# Design review: a minibinder against an Rrf2 family regulator

The target was an Rrf2 family transcriptional regulator from the Rhizobium/Agrobacterium group.

Target sequence: MHLKRQTEIAFGILAVCARQGNEIVSVQKVSQEIGSTKDHTYQVVALLARNGLLLSERGPGGGLKLAREPEAVKLTEVLRLIQPELLGEGADNLPSPQSDAEALLGRIVSTTSSFFARLLDRFTVADLIAPDSNLRVSCLDCGLMASRHQATISMADDDQPQPLVARQSGYRS

Starting binder sequence: SSELEEILAITLAVALALMLHARVNGRARTVDIHFPDEDDPDGDIYVRVRVDKDGGTTITISQ

Co-folded model of the target and the binder:
Amino acid sequence: MHLKRQTEIAFGILAVCARQGNEIVSVQKVSQEIGSTKDHTYQVVALLARNGLLLSERGPGGGLKLAREPEAVKLTEVLRLIQPELLGEGADNLPSPQSDAEALLGRIVSTTSSFFARLLDRFTVADLIAPDSNLRVSCLDCGLMASRHQATISMADDDQPQPLVARQSGYRS
Amino acid sequence: SSELEEILAITLAVALALMLHARVNGRARTVDIHFPDEDDPDGDIYVRVRVDKDGGTTITISQ
Repeated sequence: MHLKRQTEIAFGILAVCARQGNEIVSVQKVSQEIGSTKDHTYQVVALLARNGLLLSERGPGGGLKLAREPEAVKLTEVLRLIQPELLGEGADNLPSPQSDAEALLGRIVSTTSSFFARLLDRFTVADLIAPDSNLRVSCLDCGLMASRHQATISMADDDQPQPLVARQSGYRS
Repeated sequence: SSELEEILAITLAVALALMLHARVNGRARTVDIHFPDEDDPDGDIYVRVRVDKDGGTTITISQ
């Protein structure tokens, strides 16, 4: 899995704008915060503005703000615009299988990509900027795991590795 | 039909969201995912996804 620089810049712009709420933020401040050149930032701003994700005003006192609430901007919407291959929705790019093993692999990739895109639809720009964000996934909502209910997700807040959460009910090995 | 495909898809979706979160916030992030096995307590799967601020990703799987 590989994020293009343009993808990183796009989400960086959206996150900086989301943190400012209804306030306009200058392109200069945005480019400084995301660590990109002003030229690169302007290119991505134009793309996001054309697609209704940003409002951009020129002139003195102009700048950027989100066109929609952060909670309304899905990560998949941004990815479809900028790096759609990460969603795996273009099965036409897969070569025809030449063996049973290639056919099985193709089914795994296709099924995984469909489920992956559906899971990503639950995440928004608001989830990227929350100070204590929990990236939560509930398997009850996905309906795909016959023997595994209620996958739980927790986020560690530091750089140090933490032990995996271990359940004590019946665990051996 | 494939529990493995679902676990993989969930792990990849979390890893991507975590990569974006780490890059946006300029700090490393770790997420722990617990896949309980309702039928077999010894079948629980634990996945740890760690992303550093530069996008380096480590996935650790245990039972």

All structures and effects on binding described here were computed, and none was measured experimentally.

## 1. V31A

Binder Val31, on the first strand, lay against target Ile153 and Met155. V31A probably made no difference to predicted binding, so the starting design remained the baseline. Alanine only grazed the target strand, suggesting that bulk here contributed little.

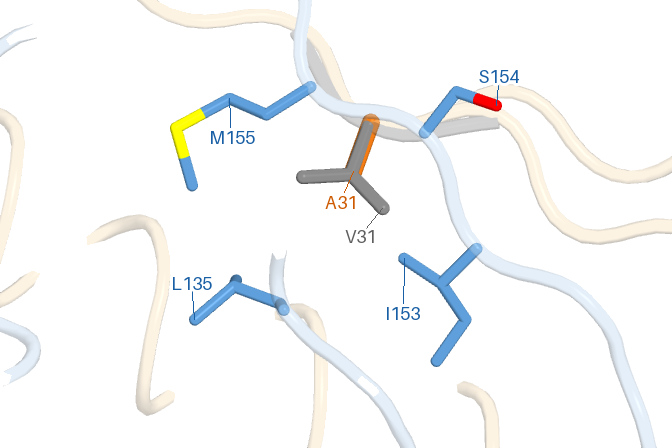
V31A near target Ile153 and Met155, with the old side chain gray, the new one orange and target residues blue. Only one of the repeated predictions is pictured each time, with dashes for its possible hydrogen bonds; a bond that most other predictions lack is treated as absent in the text.

## 2. A13N

Ala13, in the binder's helix, sat against target Phe116, Leu119 and Leu120. The A13N mutant was expected to bind far less avidly than the baseline and was dropped. It could not be placed reliably on the target, plausibly because a larger, polar amide suited this hydrophobic patch poorly.

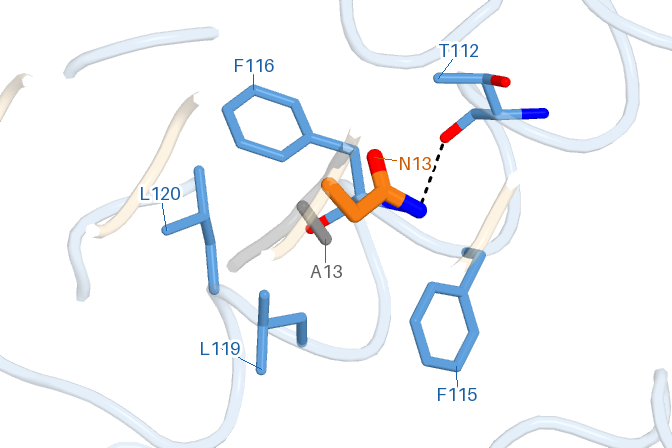
A13N with target Phe116, Leu119 and Leu120.

## 3. A17I

One helical turn along, binder Ala17 touched target Phe123. A17I was a predicted improvement and entered the baseline. Isoleucine kept that contact and reached target Leu120. Fuller hydrophobic packing may have outweighed the hydrogen bonds lost by binder Glu3 and Glu6.

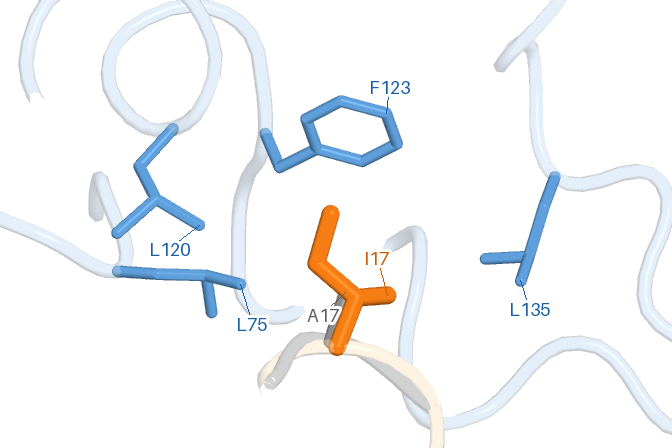
A17I with target Leu120 and Phe123.

## 4. V31L and D39N

Binder Val31 now touched target Met155, while Asp39, in a binder loop, had no stable partner. With V31L and D39N, the modeled interaction was essentially undisturbed, and neither was kept. Leu31 added target Ile153 and Asn39 stayed unengaged, again suggesting that size mattered little at position 31.

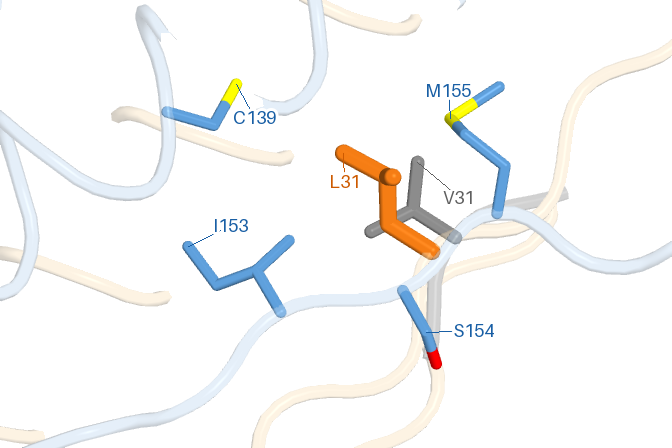
V31L with target Ile153 and Met155.

## 5. L12A

Leu12, in the binder's helix, contacted target Met1 and Phe116. L12A had little effect on predicted binding, and the baseline stood. Alanine retained only Phe116. New contacts elsewhere, including binder Ala15 and Ile59 against target Leu105, may have compensated.

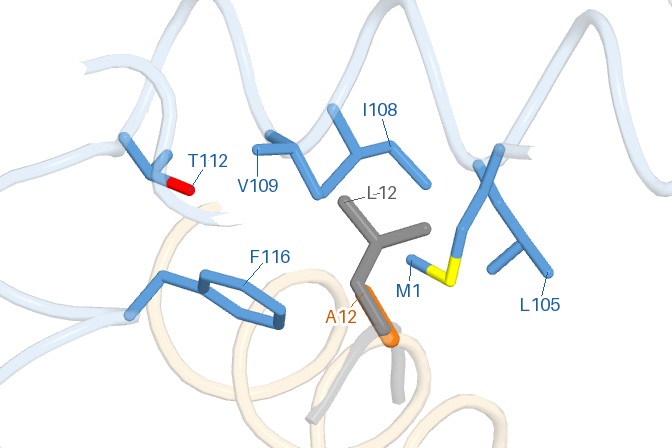
L12A with target Met1, Leu105 and Phe116.

## 6. H21F

Late in the helix, binder His21 rested on target Leu128 and Leu135. The H21F mutant was expected to bind more avidly than the baseline and replaced it. The binder shifted, and Phe21 met target Leu75, Phe123, Asp127, Leu128 and Met155. This largely nonpolar pocket probably suited a phenyl ring better than a polar imidazole.

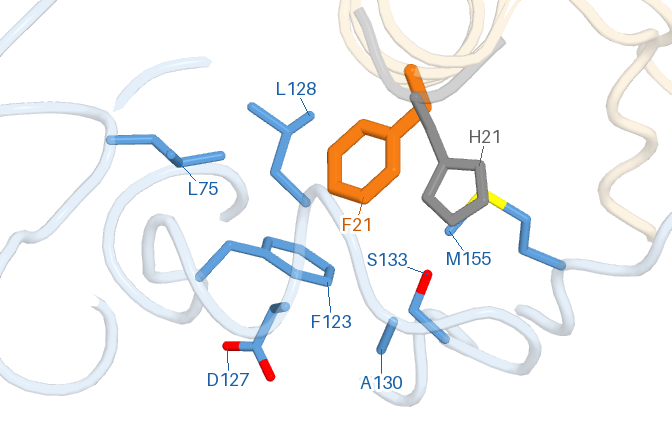
H21F with target Leu75, Phe123, Leu128 and Met155.

## 7. A9F and I33S

Binder Ala9, in the helix, faced target Thr111, Thr112 and Phe115, while Ile33, on the binder's first strand, met target Ile153. Together, A9F and I33S were a predicted setback and were discarded. Phe9 added target Ile108, but Ser33 scarcely reached the target strand. Crowding between helices, lost strand packing or both could have been responsible.

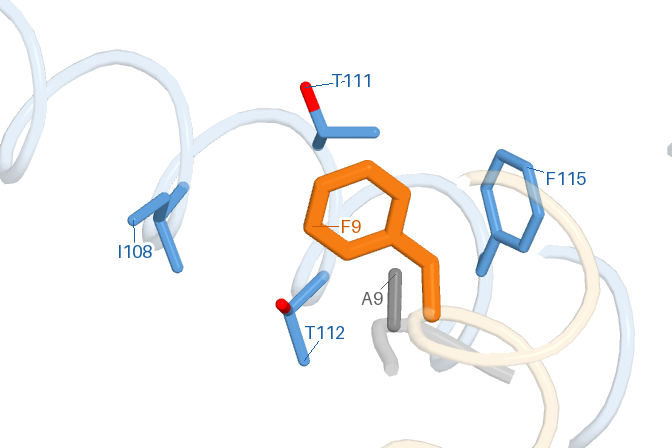
A9F with target Ile108, Thr111, Thr112 and Phe115.

## 8. E38D and G43D

In the binder's loop, Glu38 touched target His149, and the Gly43 backbone hydrogen-bonded to target Arg148. E38D and G43D left the computed interaction about the same and were not retained. Asp38 made only glancing contact and Asp43 had no lasting partner, so the original contacts appeared dispensable.

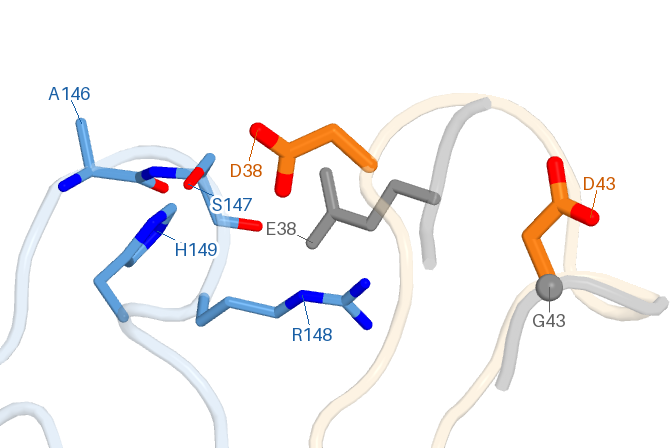
E38D and G43D with target Arg148 and His149.

## 9. R23K

Near the helix's end, binder Arg23 formed a salt bridge with target Glu8 but lay close to the positive target Arg5. R23K probably left modeled binding unchanged and was set aside. Lysine kept the bridge and avoided Arg5, implying that any repulsion had been minor.

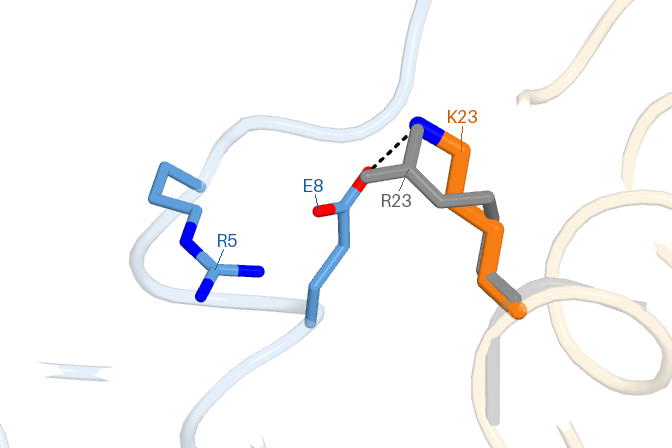
R23K with target Arg5 and Glu8.

## 10. A9I

This substitution changed only binder Ala9, which nestled against target Thr111, Thr112 and Phe115. The A9I mutant was predicted to bind less avidly than the baseline, so alanine stayed. Isoleucine touched both threonines but lost Phe115. Taken with the phenylalanine mutant, this suggested that the helices left room for only a small side chain.

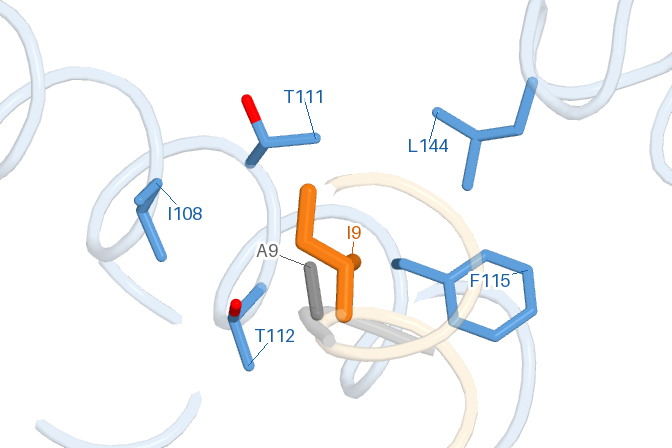
A9I with target Thr111, Thr112 and Phe115.

## 11. I10V

Ile10, in the binder's helix, contacted target Phe115 and Leu144. I10V was likely a wash for predicted binding and was not adopted. The shorter valine lost Leu144, but binder Glu6 picked up that contact, perhaps offsetting the loss.

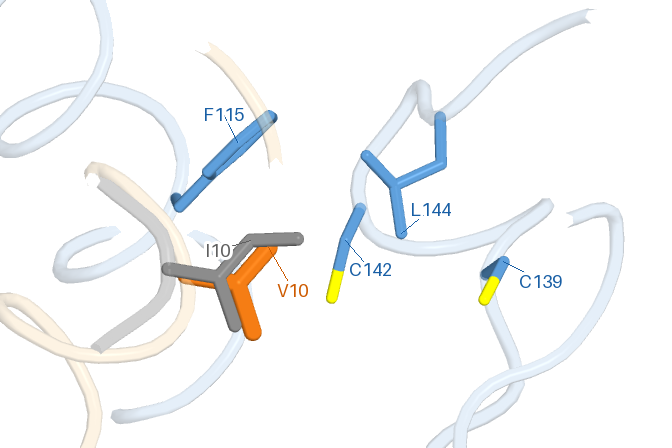
I10V with target Phe115 and Leu144.

## 12. I10M and V31A

Binder Ile10 still met target Phe115 and Leu144, and binder Val31 spanned target Ile153 to Met155. Due to I10M and V31A, the modeled interaction was reinforced, and both joined the baseline.

Met10 added target Leu119, Cys139 and Met145, whereas Ala31 kept only Met155. Methionine's long, flexible chain probably reached hydrophobic surface that the branched residues missed. V31A alone had been neutral, which pointed toward Met10, although that comparison used an earlier baseline and I10M was never tested alone.

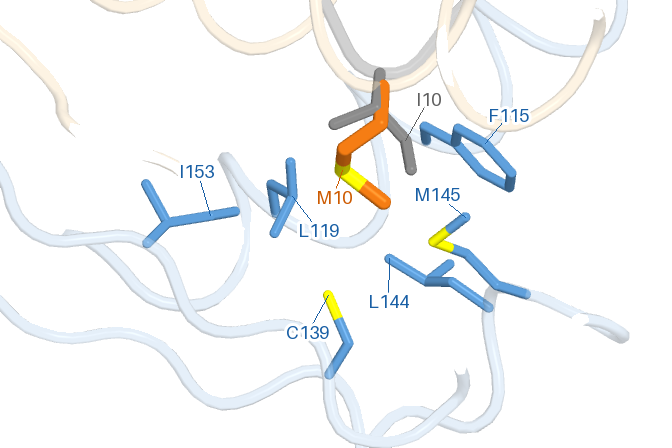
I10M with target Phe115, Leu119, Cys139, Leu144 and Met145.

## 13. R23N and I59F

Binder Arg23 paired with target Glu8, while Ile59, on the binder's third strand, had no consistent target contact. R23N with I59F probably made no difference to computed binding, and the baseline held. Asn23 touched Glu8 without a salt bridge and Phe59 remained unengaged, suggesting that the charge pair was optional.

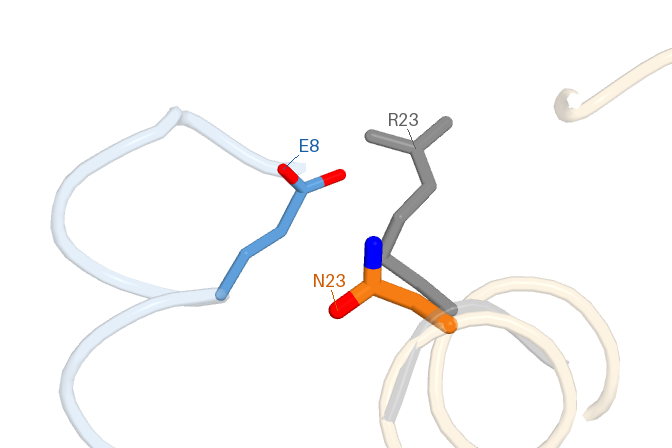
R23N with target Glu8.

## 14. L18F and R50V

Binder Leu18, in the helix, touched target Met155, and Arg50, on the binder's second strand, formed a salt bridge with target Asp158. The mutant with L18F and R50V was expected to bind less avidly than the baseline and was rejected.

Phe18 still met Met155, but the bridge disappeared, as did hydrogen bonds from binder Ala28 and Thr30 to Asp158. Loosening this end of the strand pairing was a plausible cause, though the bulkier Phe18 could not be excluded.

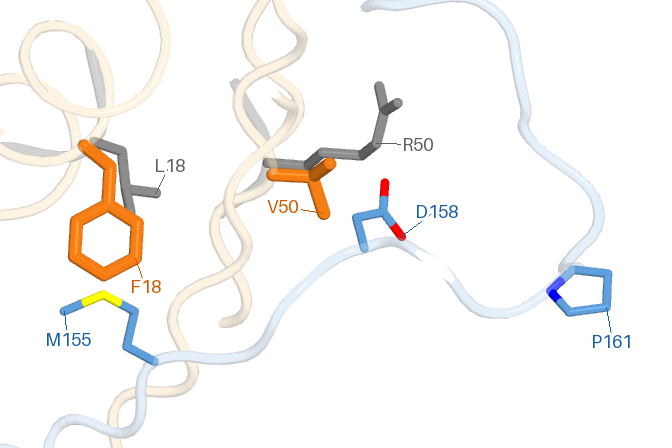
L18F and R50V with target Met155 and Asp158.

## 15. G43D and T57L

Binder Gly43 bonded through its backbone to target Arg148, while Thr57, on the binder's third strand, lacked a regular partner. G43D with T57L was a predicted wash, and neither was carried forward. Asp43 preserved the bond this time, presumably because it required no particular side chain, and Leu57 gained no stable contact.

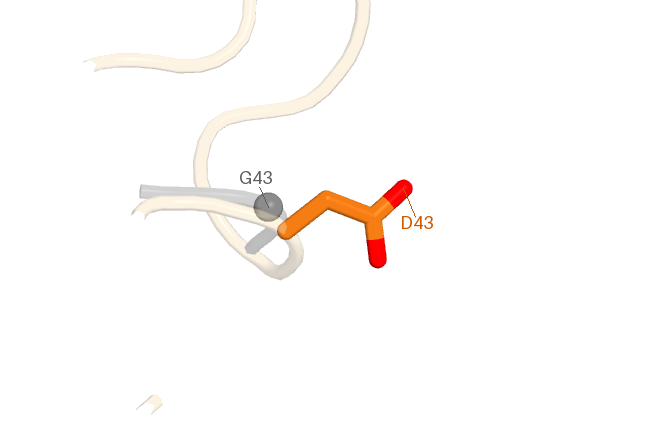
G43D, with no target residue near enough to be drawn.

## 16. I45Y

Binder Ile45, on the second strand, leaned on target Arg148. After I45Y, the modeled interaction was largely undisturbed, so isoleucine stayed. Tyrosine met the same residue, and its ring and hydroxyl apparently added little.

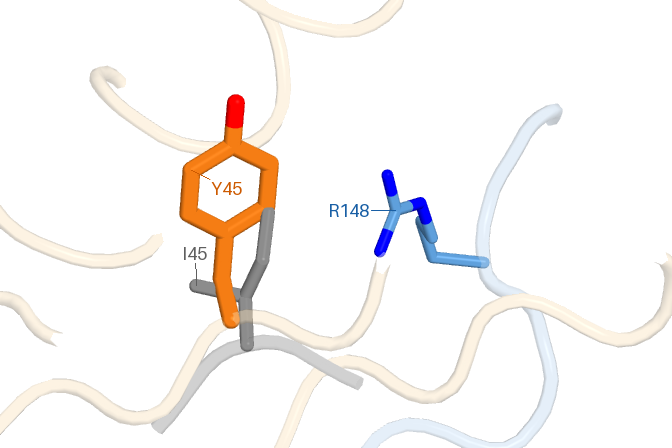
I45Y with target Arg148.

## 17. D32M

Binder Asp32, on the first strand, shared a backbone hydrogen bond with target Ser154. D32M probably did not alter predicted binding and was not kept. Methionine maintained the bond, consistent with a pairing that depended on the main chain.

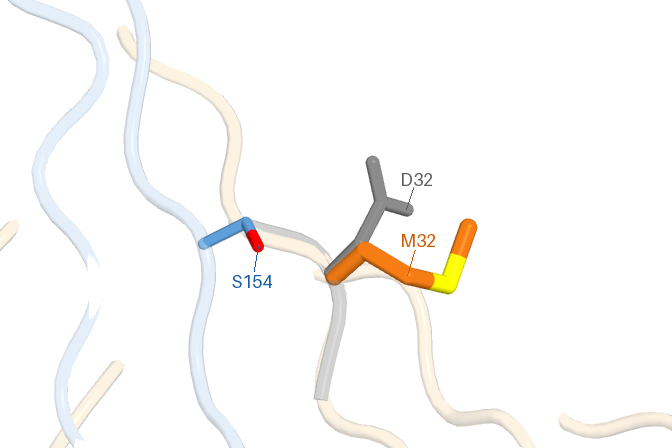
D32M with target Ser154.

## The resulting design and the target's preferences

The best design was mutant 12, which carried I10M, A17I, H21F and V31A and was predicted to bind far better than the starting design.

Final binder sequence: SSELEEILAMTLAVALILMLFARVNGRARTADIHFPDEDDPDGDIYVRVRVDKDGGTTITISQ

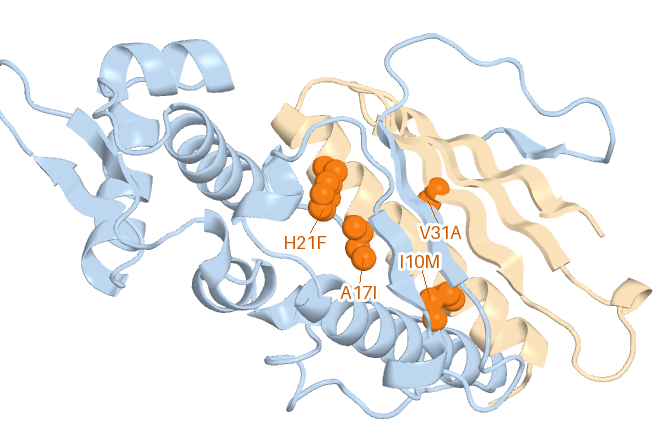
The final complex, with the target pale blue, the binder pale orange and side chains that differ from the start as orange spheres.

The predictions favored a binder helix with substantial hydrophobic side chains at three positions. Met10 reached target Leu119, Cys139 and Met145; Ile17 covered target Phe116, Leu119 and Leu120; and Phe21 occupied the pocket around target Leu75, Phe123 and Leu128. Alanine was preferred at binder positions 9 and 13, close against the target helix.

Alongside the helix, binder Thr30, Asp32 and His34 paired through their backbones with target Ala156, Ser154 and Thr152. The substitutions tried at binder positions 31 and 32 were tolerated, as were those at 12, 23 and 45 and in the loop between the first two strands.

The predictions argued against bulk at binder position 9 and especially against a larger, polar residue at 13. Less certainly, because the evidence came from paired substitutions, they favored keeping binder Leu18, a hydrophobic Ile33 and the salt bridge from Arg50 to target Asp158.